The target is a TPR domain-containing protein from Brachyspira: MTEELRTRIEKLIEEKHFEEAIKLCDEAIEKYDKDEDAYFLKANCYFELEDYNAAIENLNKVIELNPNSEKAYFNRAISKAKSEMYEEAIKDYDKAIELNSNDEVYYINRGVSKSNLERYVSNTSNRPSHNSE

The starting antibody Fv, with its heavy (HC) and light (LC) chains each numbered sequentially, is: VH: EVQLVESGGGLVQPGGSLRLSCAASGFKYDFDVFHWVRQAPGKGLEWVASIIPGVGHTSYADSVKGRFTISADTSKNTAYLQMNSLRAEDTAVYYCARQPVRNGFGSTRDFAYWGQGTLVTVSS VL: DIQMTQSPSSLSASVGDRVTITCRASQSIDNYLAWYQQKPGKAPKLLIYSASKLQSGVPSRFSGSRSGTDFTLTISSLQPEDFATYYCQQGANFLRTFGQGTKVEIK

All structures and binding changes here are computer predictions, not measurements.

What does HC F105K, in CDR-H3, do to the starting design?

Result: Predicted binding is greatly reduced, and the starting design remains the parent for the next round. HC F105 nestles among target N44, F47, L59, N75 and I78. With lysine there, the antibody cannot be placed reliably. A flexible, charged side chain is probably a poor substitute for a ring in this partly hydrophobic pocket.

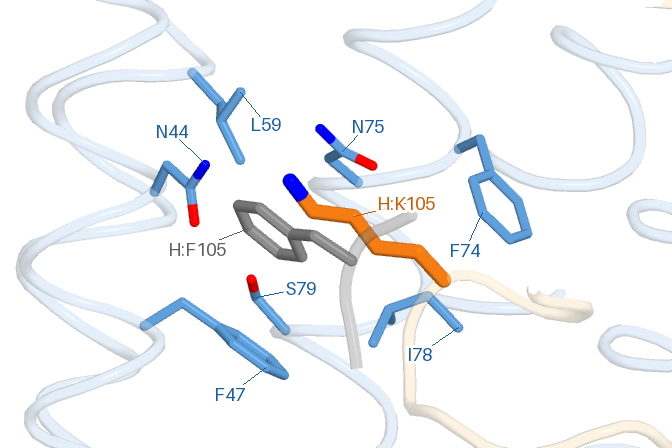
HC F105K is overlaid on the parent's pose, with the old side chain gray, the new one orange, and target residues including F47, L59 and I78 blue. Throughout, dashed lines are the polar contacts of just the one model drawn; a bond that most other predictions lack is treated as absent in the text.

How does HC H57L, in CDR-H2, fare?

Result: Predicted binding improves, and this design becomes the parent. Histidine hydrogen-bonds to the backbone of target S101, whereas leucine rests against neighboring N102. Close packing may be worth more on this target loop than a hydrogen bond that must compete with water.

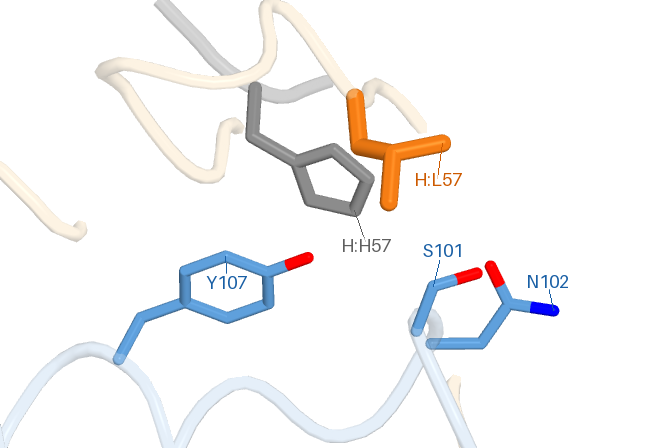
HC H57L is shown beside target S101, N102 and Y107.

What happens when HC Y29W enlarges an aromatic residue in CDR-H1?

Result: Predicted affinity decreases, so tyrosine stays. It lies against target V112 and S115 and hydrogen-bonds to N116, while tryptophan finds no lasting partner. The larger ring may not fit the same space, and new contacts elsewhere, such as HC F31 with target S115, apparently fail to compensate.

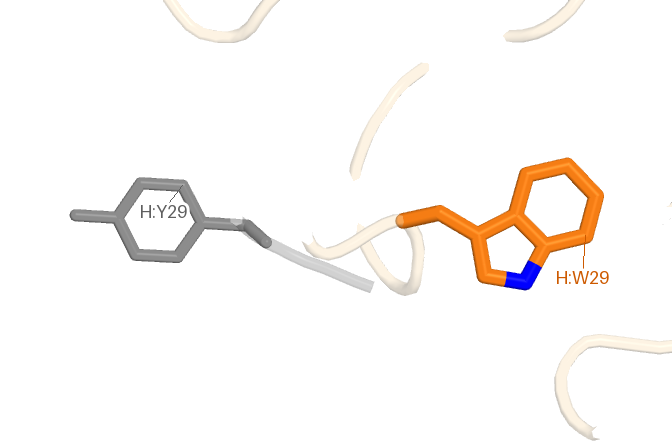
HC Y29W is shown with the parent overlaid on the new pose and no target residue near enough to draw.

What comes of HC V33S/G106F, in CDR-H1 and CDR-H3?

Result: The pair is predicted to diminish binding sharply and is dropped. HC V33 sits against target E104 and I108, which serine only grazes. The backbone hydrogen bond from HC G106 to target N75 also disappears, and phenylalanine makes no stable contact in return. Either loss could matter, and this round cannot separate them.

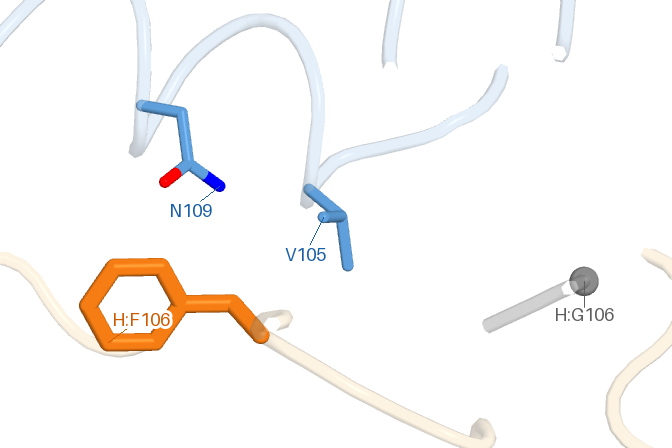
HC G106F appears near target V105 and N109, with the parent overlaid on the new pose.

What if HC R109E reverses a charge in CDR-H3?

Result: Predicted affinity falls steeply, and the parent is kept. Arginine forms a salt bridge with target D103 and leans on V105, but the glutamate variant has no dependable binding pose. Repulsion from the acidic target residues D103 and E104 may add to the cost of losing the bridge.

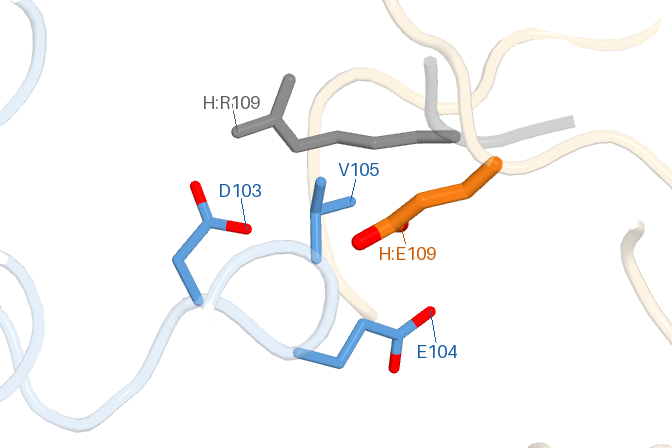
HC R109E is shown with target D103, E104 and V105.

And what if the same position becomes glycine, in HC R109G?

Result: Predicted binding is again greatly reduced, so arginine stays. Glycine has no side chain to offer target D103 or V105, and no convincing complex emerges. Since a neutral replacement also fails, repulsion alone is an unlikely explanation, and the arginine's own contacts appear important.

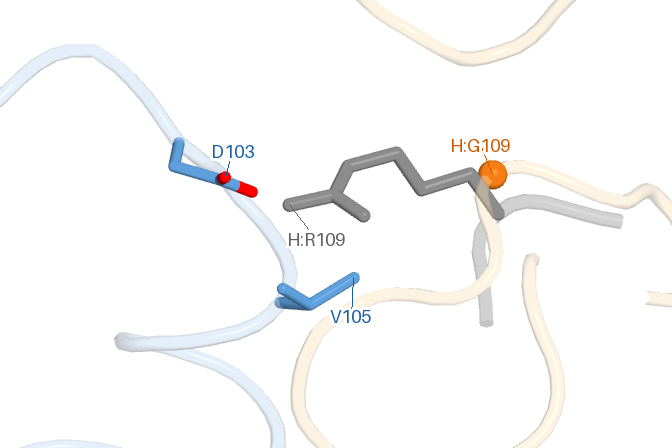
HC R109G is overlaid on the parent's pose beside target D103 and V105.

How does the design respond to HC N103V/G104D, in CDR-H3?

Result: Predicted affinity increases, and both mutations are carried forward. The original residues only skim the target. Now valine settles against target I78 and K82, and aspartate against F47. Elsewhere, LC R66 gains a backbone hydrogen bond with target E14, and LC F94 meets target E104. A closer fit to the target's helices plausibly explains the gain, though neither mutation can be credited alone.

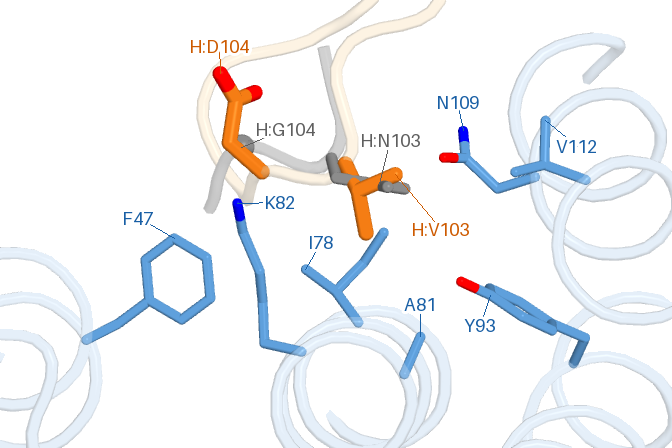
HC N103V/G104D is shown among target residues including F47, I78 and K82.

What is the effect of HC V101W, in the same loop?

Result: Predicted binding is reduced, and valine is retained. Valine contacts target V112, and tryptophan adds I108 and a hydrogen bond to N109. However, LC S52 and R66 lose target E14, and LC K53 loses its salt bridge with target E48. The bulky ring may gain its local contacts at the light chain's expense.

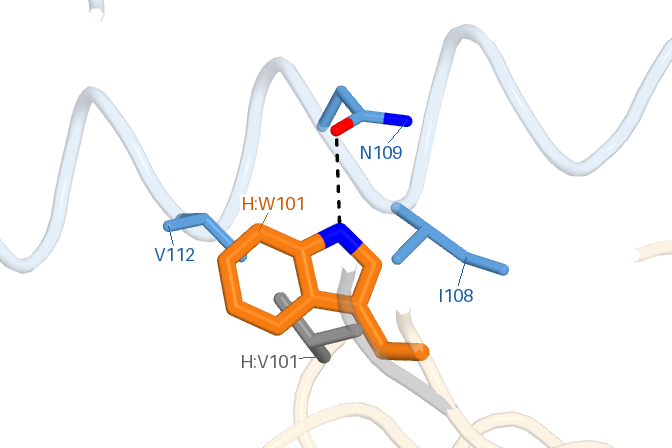
HC V101W is shown with target I108, N109 and V112.

What follows when HC R102Q removes a charge from CDR-H3?

Result: Predicted binding is essentially unchanged, and the parent stands. Both side chains merely brush target N109, which suggests that this charge contributes little. Changes elsewhere may offset each other: HC I52 gains target I108, for example, while HC Y29 stops packing against target V112 and S115.

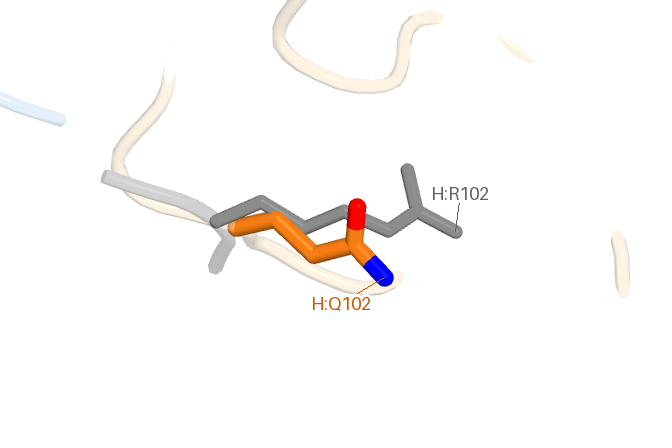
HC R102Q is shown with no target residue close enough to draw.

Where does HC Q99R, at the base of CDR-H3, lead?

Result: The mutation is predicted to boost binding and joins the parent. Glutamine lies against target E104 and hydrogen-bonds to it, whereas arginine makes only glancing contact with E104 and V105. Some packing elsewhere is lost too, including HC V101 on target V112, so the contacts do not explain the gain. Longer-range attraction to the acidic patch is one possibility.

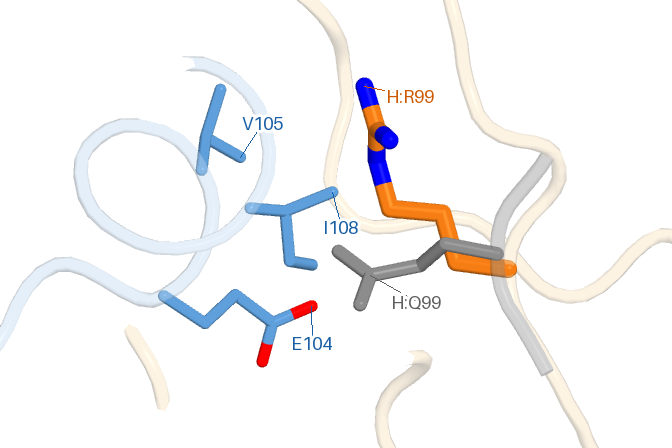
HC Q99R is shown near target E104, V105 and I108.

What does an acidic residue do in CDR-H2, as HC V55D?

Result: Predicted affinity decreases, and the mutation is left behind. Aspartate keeps valine's contact with target Y107 and adds a salt bridge to target R110. Yet the pose shifts, and although some contacts form, HC Y29, F31 and V33 lose target V112, I108 and E104, respectively. The new bridge seems not to repay this disturbance of CDR-H1.

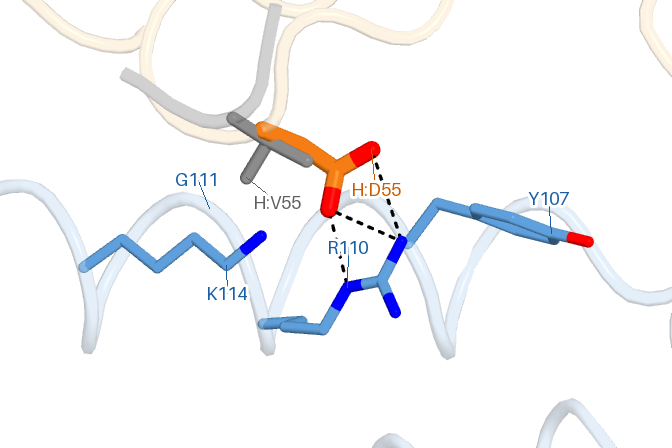
HC V55D appears with target Y107, R110, G111 and K114, with the parent overlaid on the new pose.

How does HC F105Y/G106F, which puts two rings side by side in CDR-H3, compare with the parent?

Result: Predicted binding stays about the same, and neither mutation is adopted. Tyrosine keeps the contacts with target N44, F47, N75 and I78, giving up L59 but hydrogen-bonding to S79. HC position 106 remains marginal, grazing target N44 and E48 instead of F74 and N75. HC D104 also comes close to the like-charged target E48.

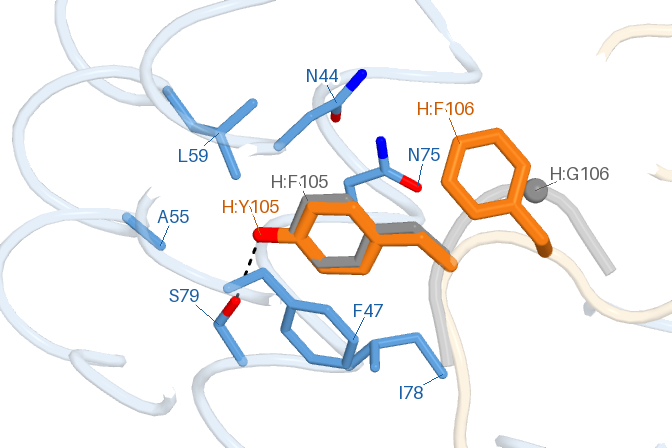
HC F105Y/G106F is shown with target residues including N44, F47, N75 and S79.

What about HC F105Y alone?

Result: Again, predicted affinity hardly moves, and phenylalanine stays. Tyrosine makes the same exchange of target L59 for a hydrogen bond to S79, so the pocket appears to accept either ring. The comparison also suggests that HC G106F is roughly neutral here. That casts suspicion on HC V33S in the earlier V33S/G106F round, although the parent has since changed.

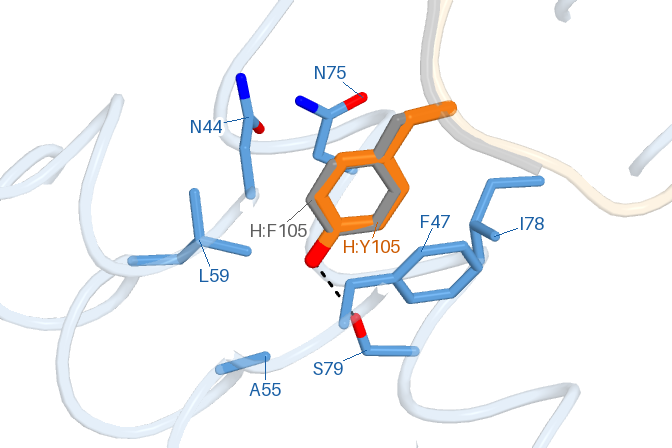
HC F105Y is shown among target residues including F47, L59, I78 and S79.

What happens with HC V103P/R109V, both in CDR-H3?

Result: A large drop in predicted binding leaves the parent in place. Proline only skims target I78 and K82, where HC V103 sits closely. Valine at HC position 109 cannot form the salt bridge to target D103, and HC F105 loses target L59. The outcome agrees with the other replacements of HC R109, but proline's constraint on the backbone may contribute as well.

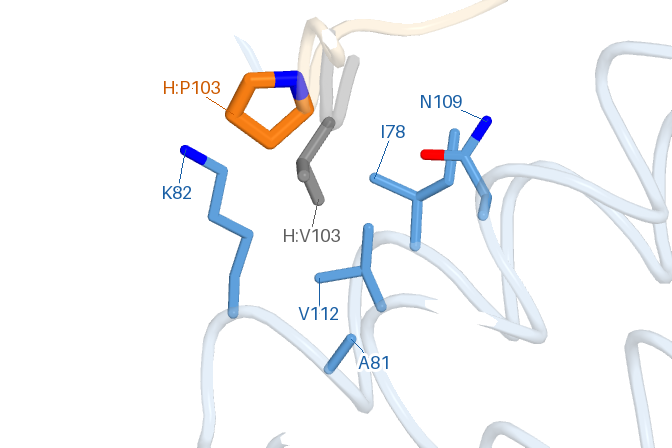
HC V103P is shown with target I78, A81, K82, N109 and V112.

How do mutations in CDR-H1 and CDR-L2 combine in HC Y29E/LC S52R?

Result: Together they are predicted to diminish binding greatly, and both are discarded. HC Y29 rests on target V112, while glutamate holds no consistent contact. LC S52 fits against target E14, which arginine scarcely reaches despite its opposite charge. HC F31 also loses target I108, and HC V33 loses target E104. Poorer packing is a likely cause, but each mutation's share is unknown.

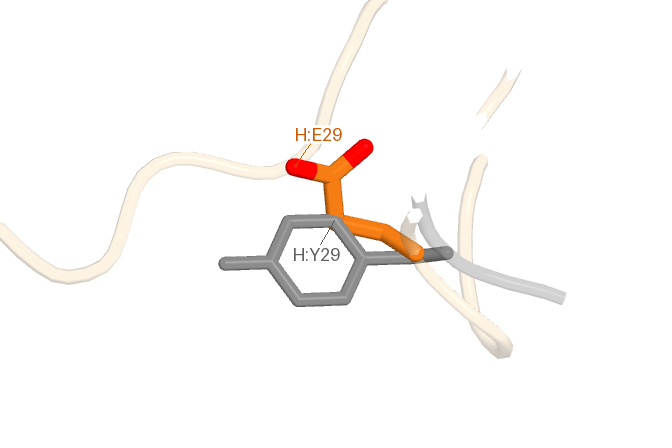
HC Y29E is shown with the parent overlaid on the new pose and no target residue within drawing range.

What does HC G106R/LC Y32F, in CDR-H3 and CDR-L1, bring?

Result: Predicted binding is reduced, and the pair is not kept. Glycine lightly touches target F74 and N75, whereas arginine finds no steady partner. LC position 32 has no lasting contact with either ring. HC V101 and V103 gain target V112, but HC F105 loses target L59, hinting at an indirect effect through the seating of CDR-H3.

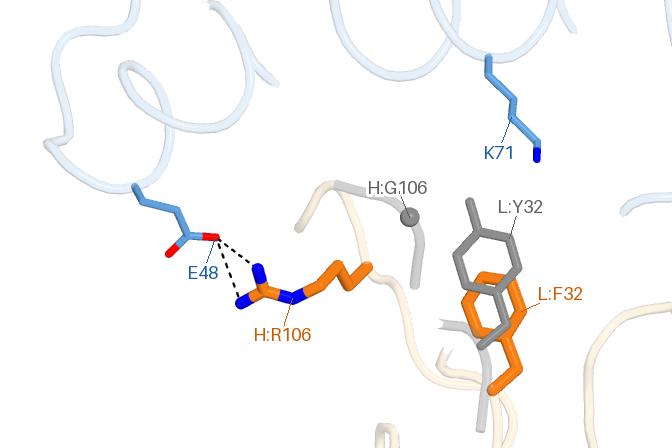
HC G106R/LC Y32F is shown with target E48 and K71.

How does HC F31V/D104M, in CDR-H1 and CDR-H3, turn out?

Result: Predicted affinity decreases sharply, and the parent is retained. HC F31 covers target I108, G111 and V112, and HC D104 lies against target F47. The variant yields no trustworthy pose, so its contacts cannot be compared. Valine may be too small to span the ring's patch, but an effect of methionine cannot be excluded.

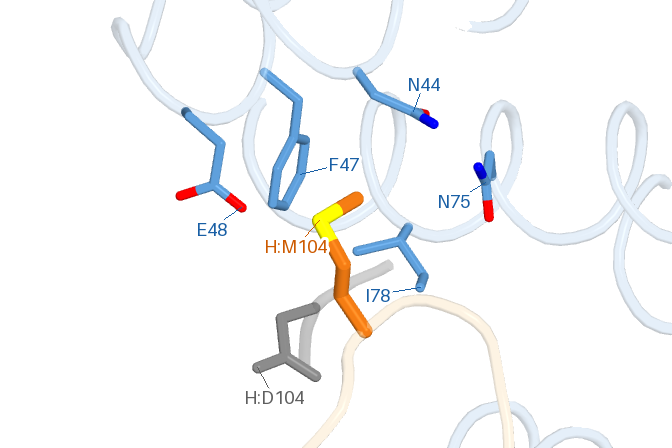
HC D104M is shown with target N44, F47, E48, N75 and I78.

Which design comes out best overall?

It carries HC H57L/Q99R/N103V/G104D. Its predicted binding is greatly improved over the start, and its interface is modelled with moderate confidence.

Its sequence is: VH: EVQLVESGGGLVQPGGSLRLSCAASGFKYDFDVFHWVRQAPGKGLEWVASIIPGVGLTSYADSVKGRFTISADTSKNTAYLQMNSLRAEDTAVYYCARRPVRVDFGSTRDFAYWGQGTLVTVSS VL: DIQMTQSPSSLSASVGDRVTITCRASQSIDNYLAWYQQKPGKAPKLLIYSASKLQSGVPSRFSGSRSGTDFTLTISSLQPEDFATYYCQQGANFLRTFGQGTKVEIK

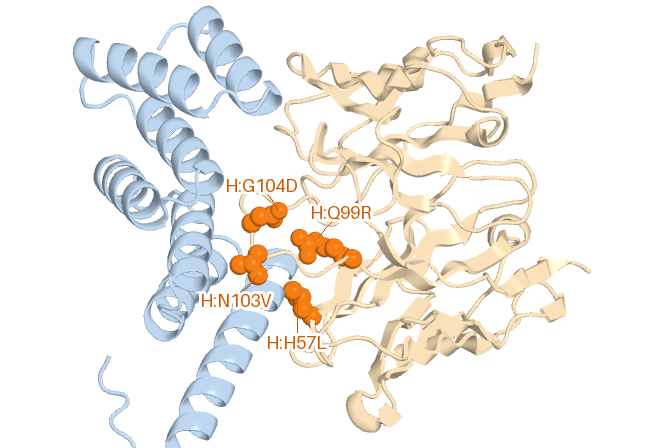
The final complex has the target in pale blue, the binder in pale orange, and side chains that differ from the start as orange spheres.

What does this target want from a binder?

The predictions favor phenylalanine or tyrosine at HC 105, in the pocket around target F47 and I78, and arginine at HC 109, paired with target D103. They also favor keeping HC Y29, F31 and V33 as an aromatic and hydrophobic surface along the target helix bearing I108 and V112. The preferred additions are leucine at HC 57, arginine at HC 99, and valine with aspartate at HC 103 and 104, tested only together. LC D30, K53 and R96 form salt bridges with target K71, E48 and E104, respectively, though no round tests them directly.

The predictions argue against lysine in the aromatic pocket, replacing HC R109, tryptophan at HC 29 or 101, and aspartate at HC 55. In these models, an added hydrogen bond or salt bridge does not pay when it comes at the cost of established contacts.